Engineer: The target is a YbgC/FadM family acyl-CoA thioesterase from Bacillota: MSSSKTEITVRYNETDQMGIVHHSNYINYFEVARCDFIHLIGQTYKNLEAMGFMLPVLHVDCHYRSPAKYDDQVIIETKIKEYNGVRMTFEYVAYRKEDETVLVHGSTSHCWTDKNLKPIALKKSSPELHEQLLQMMKD

The starting binder is an antibody Fv: VH: QVQLVQSGAEVKKPGASVKVSCKAFGYIFIDYEIHWVRQAPGQGLEWVGWIIPEDGETNYAQKFQGRVTMTRDTSISTAYMELSRLRSDDTAVYYCARMIKYNPVTRRLSYWGQGTMVTVSS VL: DIQMTQSPSSVSASVGDRVTIACRASQSISNKLNWYQQRPGKAPQLLIYAASTLKSGVPSRFSGSGSGTDFTLTINSLQPEDFATYYCQQSYREPFTFGGGTKLEIK

Modelled complex:
């Protein structure tokens, strides 16, 4: 199964009063990681959207295991957990680069849609993208 | 600071069993896998298997299937490897090593215990 | 099981030399190859994973390359602390097999 690896340096404004990354910023980190994954198939969200393919988020889950602090290096590994041609779920693990401390693990669920947010089947709408996604799940 | 501390050297006779412990410090034990790797004197490294401490799931190399049992006690952050029906060619240093759980695609053993010498002799 | 073949089994070199160590898999393992260093009497330590990614804190004189079946570890400008045994390991599928090792000795 193919995956992407994203490195993020925690910025000062991403931390909260306790001096740790505010839990909501991991959703933004997941978005960065997901963009890097899309690059693996030779695409960008911008290009997909220009072709009429939208990928709205339906669900996010995050399990917070340990805190990260300002200037920590965070690695996020992203892979496709499930894909059926219409619905897709990404799986993430975020860990500190230095000691591989697991910070957060979680997932995002999505639906492929047209620009009107109506569900579409990629097998019909973009057979090439459909096959690329199936191939990313192999190995 | 991440550390894996293993039990002391063991001397056993053929046919006996040995149980090696690996105590984890400085991290959340159930967020990781524990792998066991052995090294006979003057020889290379040999993968024995892994355990997932959170649920106790195990995977053993076929060579050890039926002779190895990996267990853990999450209340004391300790993993165990037991090898039964010992033979002289089981004489080796046995290492535990940590891997990130949650099925990362870039799997690797980043932190190792100091090793436990198990000597099997008559 | 995927067999991992290392060569050479030993090499003698001087401080400052460049050394290359080869590892071959019996089938394609993509980039799922790790390199470990083991100093005498010590546990192995991870150097490189995913064929070419240095573990945090590993000096830049170490590098890895390859994909599929053929991989190399290169050490530029050897230092005294680099005299050790080096092992490759595939992480493509269980059992996660190791190469036979390459002992790097001072000349």
């Amino acid at each position: 199964m193919s995956s992407s690896k994203t490195e993020i340096t925690v910025r000062y404004n991403e931390t909260d009063q306790m001096g740790i990354v505010h839990h909501s910023n991991y959703i933004n980190y997941f978005e960065v990681a997901r963009c890097d994954f899309i690059h693996l198939i030779g695409q960008t969200y911008k290009n997909l959207e220009a072709m009429g393919f939208m990928l709205p988020v339906l669900h996010v889950d995050c399990h917070y295991r340990s805190p990260a602090k300002y200037d920590d290096q965070v690695i996020i590994e992203t892979k496709i957990k499930e894909y059926n041609g219409v619905r897709m779920t990404f799986e993430y693990v975020a860990y500190r680069k230095e000691d591989e401390t697991v910070l957060v693990h979680g997932s995002t669920s999505h639906c492929w849609t047209d620009k009107n947010l109506k569900p579409i089947a990629l097998k019909k709408s973009s057979p090439e993208l459909h096959e690329q996604l199936l191939q990313m799940m192999k190995d | 600071q991440v550390q894996l501390v293993q039990s002391g050297a063991e001397v056993k006779k053929p046919g006996a069993s040995v149980k090696v412990s690996c105590k984890a410090f400085g991290y959340i034990f159930i967020d990781y896998e524990i792998h066991w790797v052995r090294q006979a004197p003057g020889q290379g490294l040999e993968w024995v298997g892994w355990i997932i401490p959170e649920d106790g799931e195990t995977n053993y190399a076929q060579k050890f299937q039926g002779r190895v049992t990996m267990t853990r006690d999450t209340s004391i952050s300790t993993a165990y490897m037991e090898l039964s029906r010992l033979r002289s060619d089981d004489t080796a240093v046995y290492y535990c090593a940590r891997m990130i759980k949650y099925n990362p695609v870039t799997r690797r053993l980043s932190y190792w215990g100091q090793g436990t010498m198990v000597t099997v002799s008559s | 099981d995927i067999q991992m073949t290392q060569s050479p089994s030993s090499v003698s070199a001087s401080v400052g030399d460049r050394v290359t160590i080869a590892c071959r898999a019996s089938q394609s393992i993509s980039n799922k190859l790790n390199w470990y260093q083991q100093r005498p009497g010590k546990a192995p330590q991870l150097l490189i994973y995913a064929a070419s990614t240095l573990k945090s804190g590993v000096p830049s004189r170490f590098s890895g390359s390859g994909s599929g079946t053929d991989f190399t570890l290169t050490i530029n400008s050897l230092q005294p602390e680099d005299f050790a045994t080096y092992y490759c390991q595939q992480s493509y599928r269980e059992p996660f097999t190791f190469g036979g090792g390459t002992k790097l000795e001072i000349k």

Where do they meet?

Analyst: Heavy CDR-H3 lies across target strands bearing Glu77, Lys79, Val93 and Tyr95, and the loop containing Asp99, Glu100 and Val102. Heavy CDR-H1 reaches the target's Arg65. Structures and outcomes alike are computed, so no assay stands behind any verdict.

Numbering is sequential along each chain. Binder residues are marked heavy or light, and unmarked residues are the target's. Each mutant is built on and compared with the reference, the best design so far.

Engineer: Heavy Ile100 rests against Tyr95 and Glu100. Does the heavy I100Y mutant lose affinity?

Analyst: Yes, predicted affinity drops sharply, and no reliable pose emerges. The aromatic ring may be too large for this space.

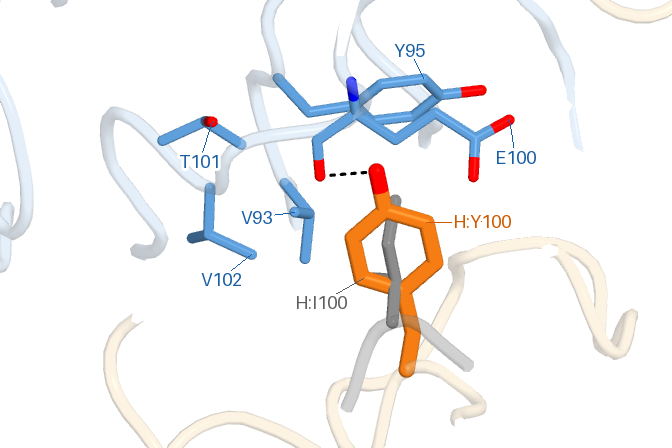
Heavy I100Y, with the old side chain gray, the new one orange, and target residues including Tyr95 and Glu100 blue. Throughout, dashed lines are the polar contacts of just the one model drawn; the description keeps to bonds found in a majority of the models.

Engineer: Heavy Ser110 hydrogen-bonds to Glu100, and light Tyr49 to Lys5. Determine whether binding rises after heavy I100K + heavy S110N + light Y49K.

Analyst: No, predicted binding falls steeply, with no dependable placement. Burying a charge at heavy position 100 could be costly, though the replacements cannot be separated.

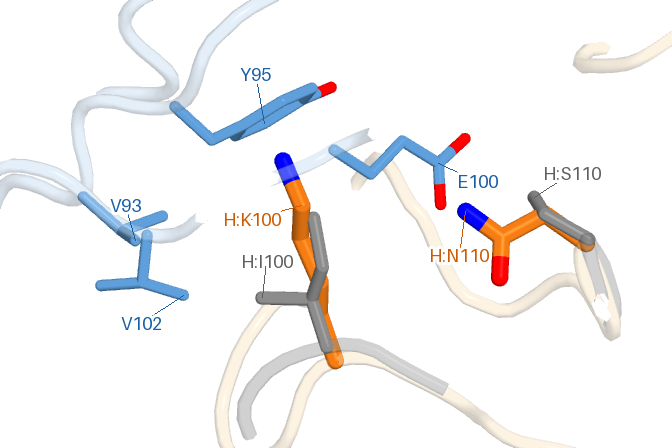
Heavy I100K + heavy S110N laid onto the earlier design's pose, near Tyr95 and Glu100.

Engineer: Heavy Asn103 has a backbone hydrogen bond to Lys79, while heavy Pro53 and heavy Leu109 make no lasting contact. What is the expected effect of heavy P53S + heavy N103D + heavy L109F?

Analyst: It is expected to diminish binding. Heavy Asp103 gains a salt bridge to Lys79, but heavy Thr106 loses a hydrogen bond to Glu77 and heavy Ile100 leaves Glu100. The loop may shift at a cost the bridge cannot repay.

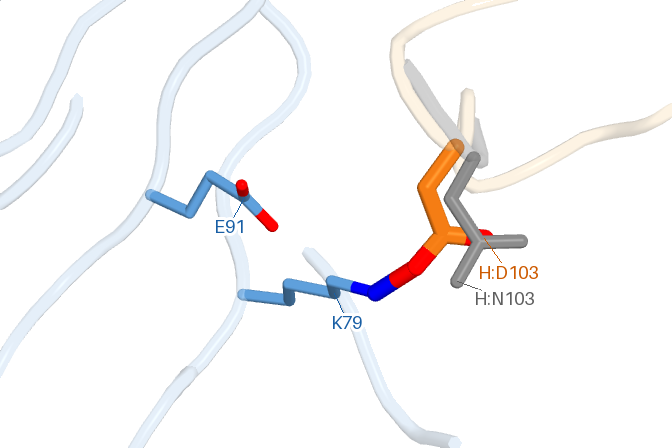
Heavy N103D with Lys79 and Glu91.

Engineer: Heavy Asp31 pairs with Arg65, and heavy Arg108 with Glu77 and Glu100. Say whether heavy D31I + heavy R108F + light Y49I, which also replaces the partner of Lys5, hurts or helps.

Analyst: It hurts predicted binding badly, leaving the pose uncertain. Hydrophobic side chains cannot make those polar bonds, probably leaving target charges unpartnered.

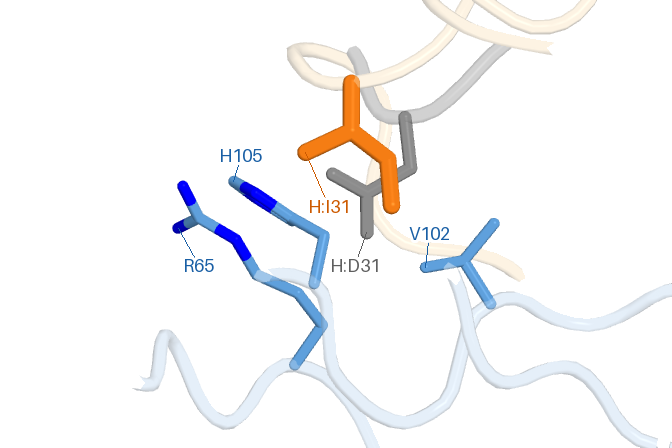
Heavy D31I with Arg65, Val102 and His105.

Engineer: Heavy Thr106 touches and hydrogen-bonds to Glu77, between heavy Asn103 at Lys79 and heavy Arg108 at the two glutamates. Tighter or looser after heavy N103L + heavy T106S + heavy R108H?

Analyst: Tighter, as predicted, and this becomes the reference. Heavy Leu103 only grazes Glu91 and Val93, heavy Ser106 keeps both hydrogen bonds to Glu77, and heavy His108 packs against and hydrogen-bonds to Glu100. Heavy Pro104 gains contact with Glu77 and Lys79, and heavy Ile100 with Val102. Closer seating of the loop may outweigh the lost salt bridges.

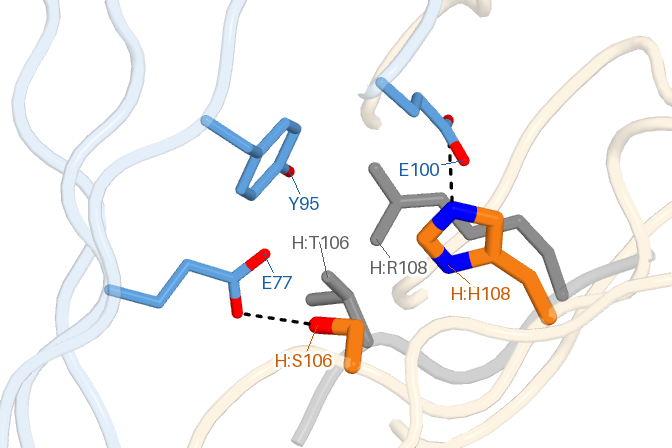
Heavy T106S + heavy R108H with Glu77, Tyr95 and Glu100.

Engineer: Heavy Pro104 covers Glu77 to Lys79 and Glu91 to Val93. Heavy Val105 touches Glu77, Val93 and Tyr95, and heavy Ser106 bonds to Glu77. Does heavy P104F + heavy V105T + heavy S106E weaken or strengthen the grip?

Analyst: Neither, the modelled grip is essentially unchanged, so the reference stays. Heavy Phe104 covers the same patch, heavy Thr105 hydrogen-bonds to Ser3 and Glu77, and heavy Glu106 pairs with Lys5. The new polar bonds may only repay the cost of shedding water.

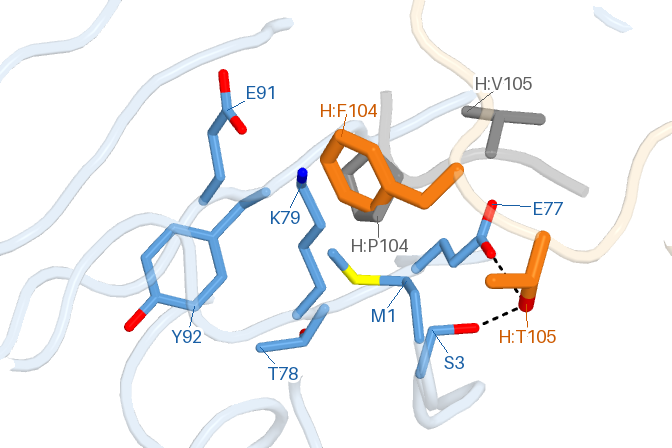
Heavy P104F + heavy V105T with Ser3, Glu77, Lys79 and Glu91.

Engineer: Heavy Asp31 pairs with Arg65, heavy Tyr32 hydrogen-bonds to the backbone of Glu100 and Val102, and heavy Tyr111 leans on Asp99. Does heavy D31Q + heavy Y32T + heavy Y111R lose affinity?

Analyst: Yes, a large loss is predicted, with no trustworthy pose. Glutamine lacks the charge for Arg65, and threonine is probably too short to reach that backbone.

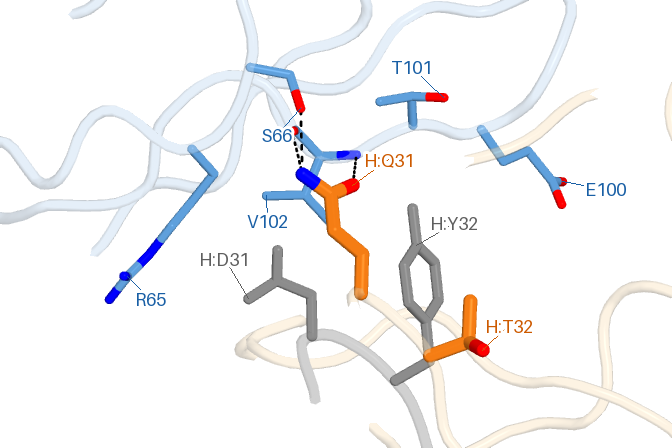
Heavy D31Q + heavy Y32T with Arg65, Glu100 and Val102.

Engineer: Heavy Leu103 just brushes Glu91 and Val93. Determine whether binding rises after heavy L103E.

Analyst: Yes, predicted binding rises, making this the reference. Heavy Glu103 lies against Lys79 and forms a salt bridge, despite the like charge of nearby Glu91. This replacement stands alone, so it earns the credit, plausibly for engaging a lysine that leucine leaves unused.

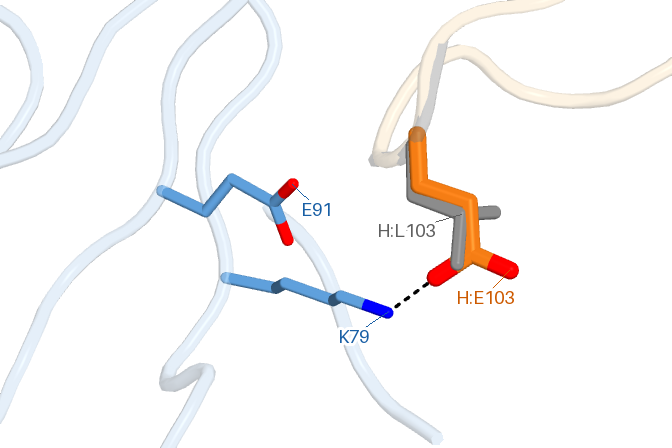
Heavy L103E with Lys79 and Glu91.

Engineer: Heavy Ile100 touches Tyr95, Glu100 and Val102, heavy Glu103 pairs with Lys79, and heavy Pro104 covers the strands. What should I expect from heavy I100R + heavy E103K + heavy P104Q?

Analyst: Binding is expected to diminish greatly, and the pose is unresolved. Lysine may repel Lys79, while the other replacements put polar groups where compact nonpolar ones fit.

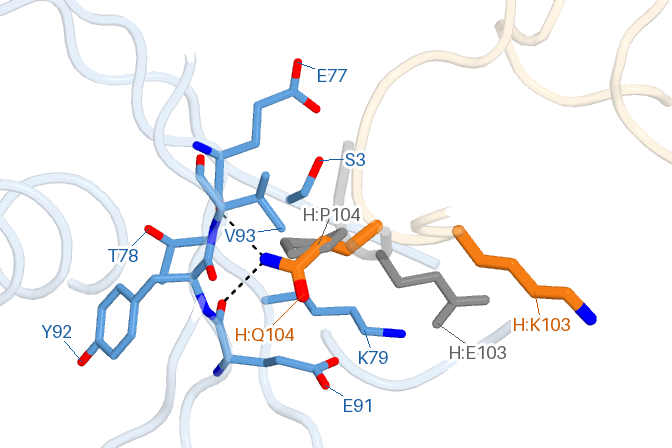
Heavy P104Q + heavy E103K with Glu77, Lys79, Glu91 and Val93.

Engineer: Heavy Arg98 bonds to the backbone of Asp99, heavy Tyr111 touches that residue, and light Tyr49 now bonds to Tyr95. Say whether heavy R98F + heavy Y111D + light Y49A hurts or helps.

Analyst: It hurts severely in the prediction, which finds no convincing arrangement. Two hydrogen-bonding side chains disappear, and the new aspartate may repel the acidic target loop.

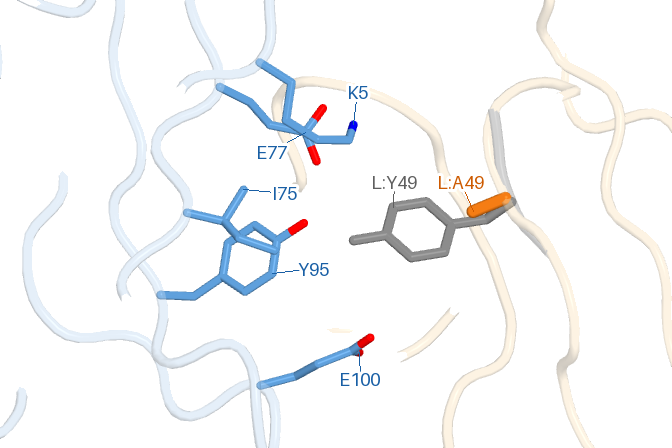
Light Y49A laid onto the earlier design's pose, near Lys5 and Tyr95.

Engineer: Heavy Ile28 skims Arg65 and Ser66, heavy Asp31 pairs with Arg65, and heavy His108 bonds to Glu100. Tighter or looser after heavy I28H + heavy D31W + heavy H108K?

Analyst: Much looser, by prediction. Heavy His28 stays peripheral, heavy Trp31 touches Arg65 without a salt bridge, and heavy Lys108 pairs with Glu100. Light Tyr49 switches from Tyr95 to Lys5. Losing the charge partner for Arg65 is one plausible cause.

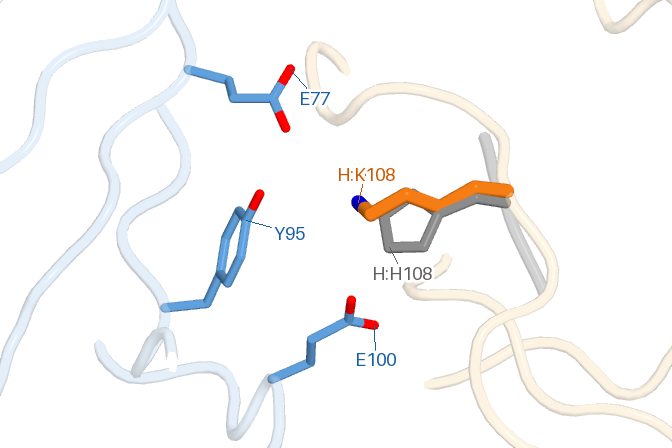
Heavy H108K with Glu77, Tyr95 and Glu100.

Engineer: Heavy Ser106 bonds to Glu77 and heavy Ser110 to Glu100, while light Tyr92 hardly reaches Asp139. Does heavy S106R + heavy S110N + light Y92N weaken or strengthen the grip?

Analyst: It weakens the modelled grip. Heavy Asn110 still bonds to Glu100, but heavy Arg106 and light Asn92 hold no stable contact. Heavy Arg107 picks up Glu77, while heavy Ile100 leaves Tyr95 and Glu100 and the Lys79 bridge breaks, suggesting an unfavorable loop rearrangement.

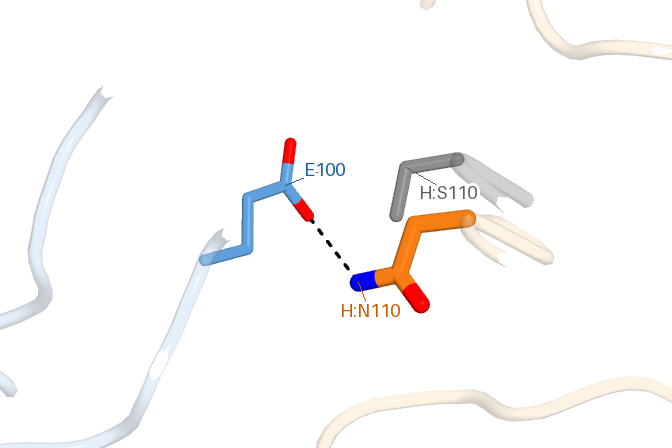
Heavy S110N with Glu100.

Engineer: Heavy Ser106 holds Glu77, heavy Tyr111 rests on Asp99, and light Arg93 has no regular partner. Does heavy S106E + heavy Y111R + light R93K lose affinity?

Analyst: No, predicted affinity is preserved, and the reference stays. Heavy Glu106 keeps the backbone bond to Glu77 despite their like charges, heavy Arg111 grazes Glu98 and Asp99, and light Lys93 remains uninvolved. The original side chains appear dispensable here.

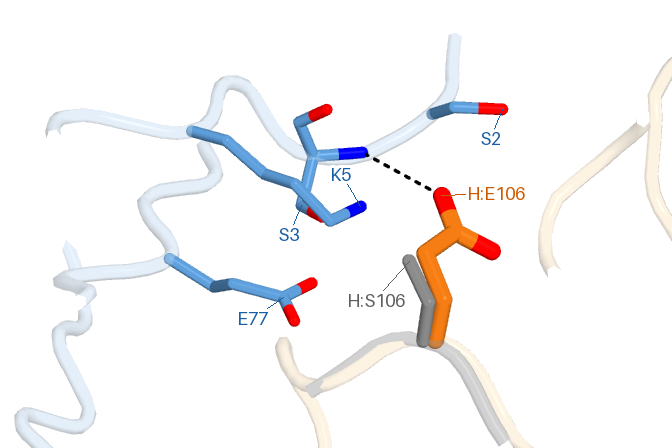
Heavy S106E with Ser3, Lys5 and Glu77.

Engineer: Heavy Glu103 engages Lys79, heavy Pro104 the strands, and heavy His108 Glu100. Determine whether binding rises after heavy E103W + heavy P104Y + heavy H108R.

Analyst: No, computed binding falls a long way. Heavy Trp103 finds no consistent partner. Heavy Tyr104 bonds to the backbone of Tyr92 but gives up Glu77 and Thr78, and heavy Arg108 regains its salt bridges as heavy Ile100 leaves Val102. The combined bulk may unseat the loop.

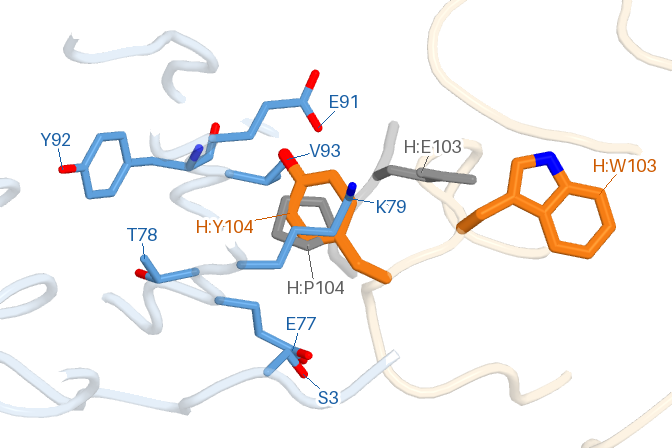
Heavy P104Y + heavy E103W with Glu77, Lys79, Glu91 and Tyr92.

Engineer: Heavy Pro104 still covers the strands, heavy Val105 touches Glu77, Val93 and Tyr95, and heavy Ser106 bonds to Glu77. With heavy Glu103 present, what is the expected effect of heavy P104F + heavy V105T + heavy S106E?

Analyst: It is expected to enhance binding, and this becomes the reference. Heavy Phe104 covers the strands and reaches Ser3, adding a backbone hydrogen bond. Heavy Thr105 touches Glu77 and Val93, and heavy Glu106 pairs with Lys5.

The same replacements are neutral beside heavy Leu103, so context matters. Yet heavy Glu103 now loses both its Lys79 bridge and its closeness to Glu91, and the contacts do not fully explain the difference.

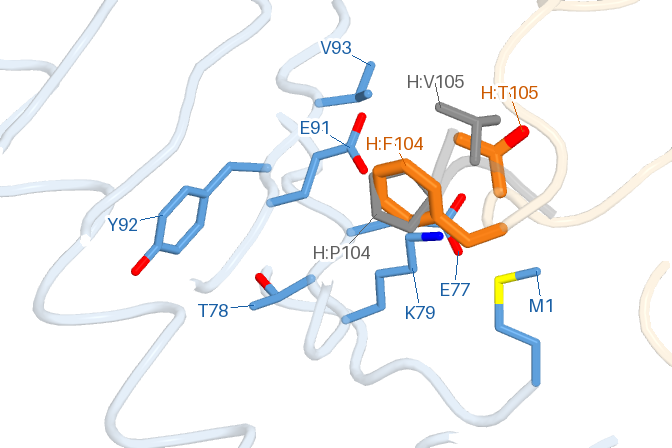
Heavy P104F + heavy V105T with Glu77, Lys79, Tyr92 and Val93.

Engineer: Heavy Tyr102 lies on Val93 and His105, heavy Phe104 spans the strands, and heavy Thr105 meets Glu77 and Val93. Say whether heavy Y102S + heavy F104L + heavy T105H hurts or helps.

Analyst: It hurts predicted binding greatly. Heavy Ser102 scarcely reaches Val93, heavy Leu104 loses Ser3 and Thr78, and heavy His105 turns to Tyr95 and Glu100. The Lys79 bridge returns, but probably cannot offset the lost aromatic packing.

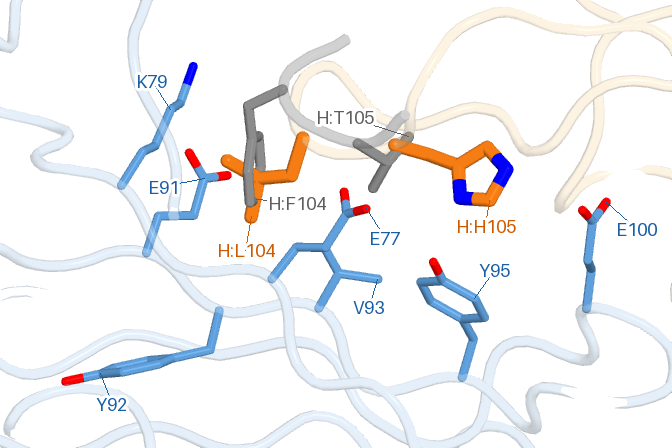
Heavy F104L + heavy T105H with Glu77, Val93, Tyr95 and Glu100.

Engineer: Which design is best overall?

Analyst: The one carrying heavy N103E + heavy P104F + heavy V105T + heavy T106E + heavy R108H. Its interface is confidently modelled, and its predicted binding is far better than the start's: VH: QVQLVQSGAEVKKPGASVKVSCKAFGYIFIDYEIHWVRQAPGQGLEWVGWIIPEDGETNYAQKFQGRVTMTRDTSISTAYMELSRLRSDDTAVYYCARMIKYEFTERHLSYWGQGTMVTVSS VL: DIQMTQSPSSVSASVGDRVTIACRASQSISNKLNWYQQRPGKAPQLLIYAASTLKSGVPSRFSGSGSGTDFTLTINSLQPEDFATYYCQQSYREPFTFGGGTKLEIK

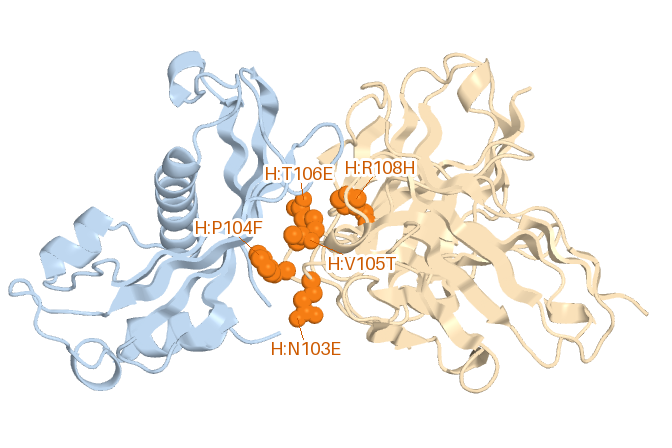
The final complex, target pale blue and binder pale orange, with side chains that differ from the start as orange spheres.

Engineer: What does this target want from a binder?

Analyst: The predictions favor a heavy CDR-H3 packed closely over the strands: isoleucine at heavy 100 against Tyr95 and Val102, tyrosine at heavy 102 against Val93 and His105, and phenylalanine at heavy 104 beside a small threonine at heavy 105.

Around that core they favor acids at heavy 31 for Arg65, heavy 103 near Lys79, and heavy 106 for Lys5. The target's acidic loop is held by hydrogen bonds from heavy Tyr32, heavy Arg98, heavy His108 and heavy Ser110.

They disfavor bulky or positive residues at heavy 100 and heavy 103, shrinking the core aromatics, and removing the partner of Arg65. Extra salt bridges do not reliably pay when packing is lost. Only heavy I100Y and heavy L103E are single replacements, so the other preferences are inferred from combinations.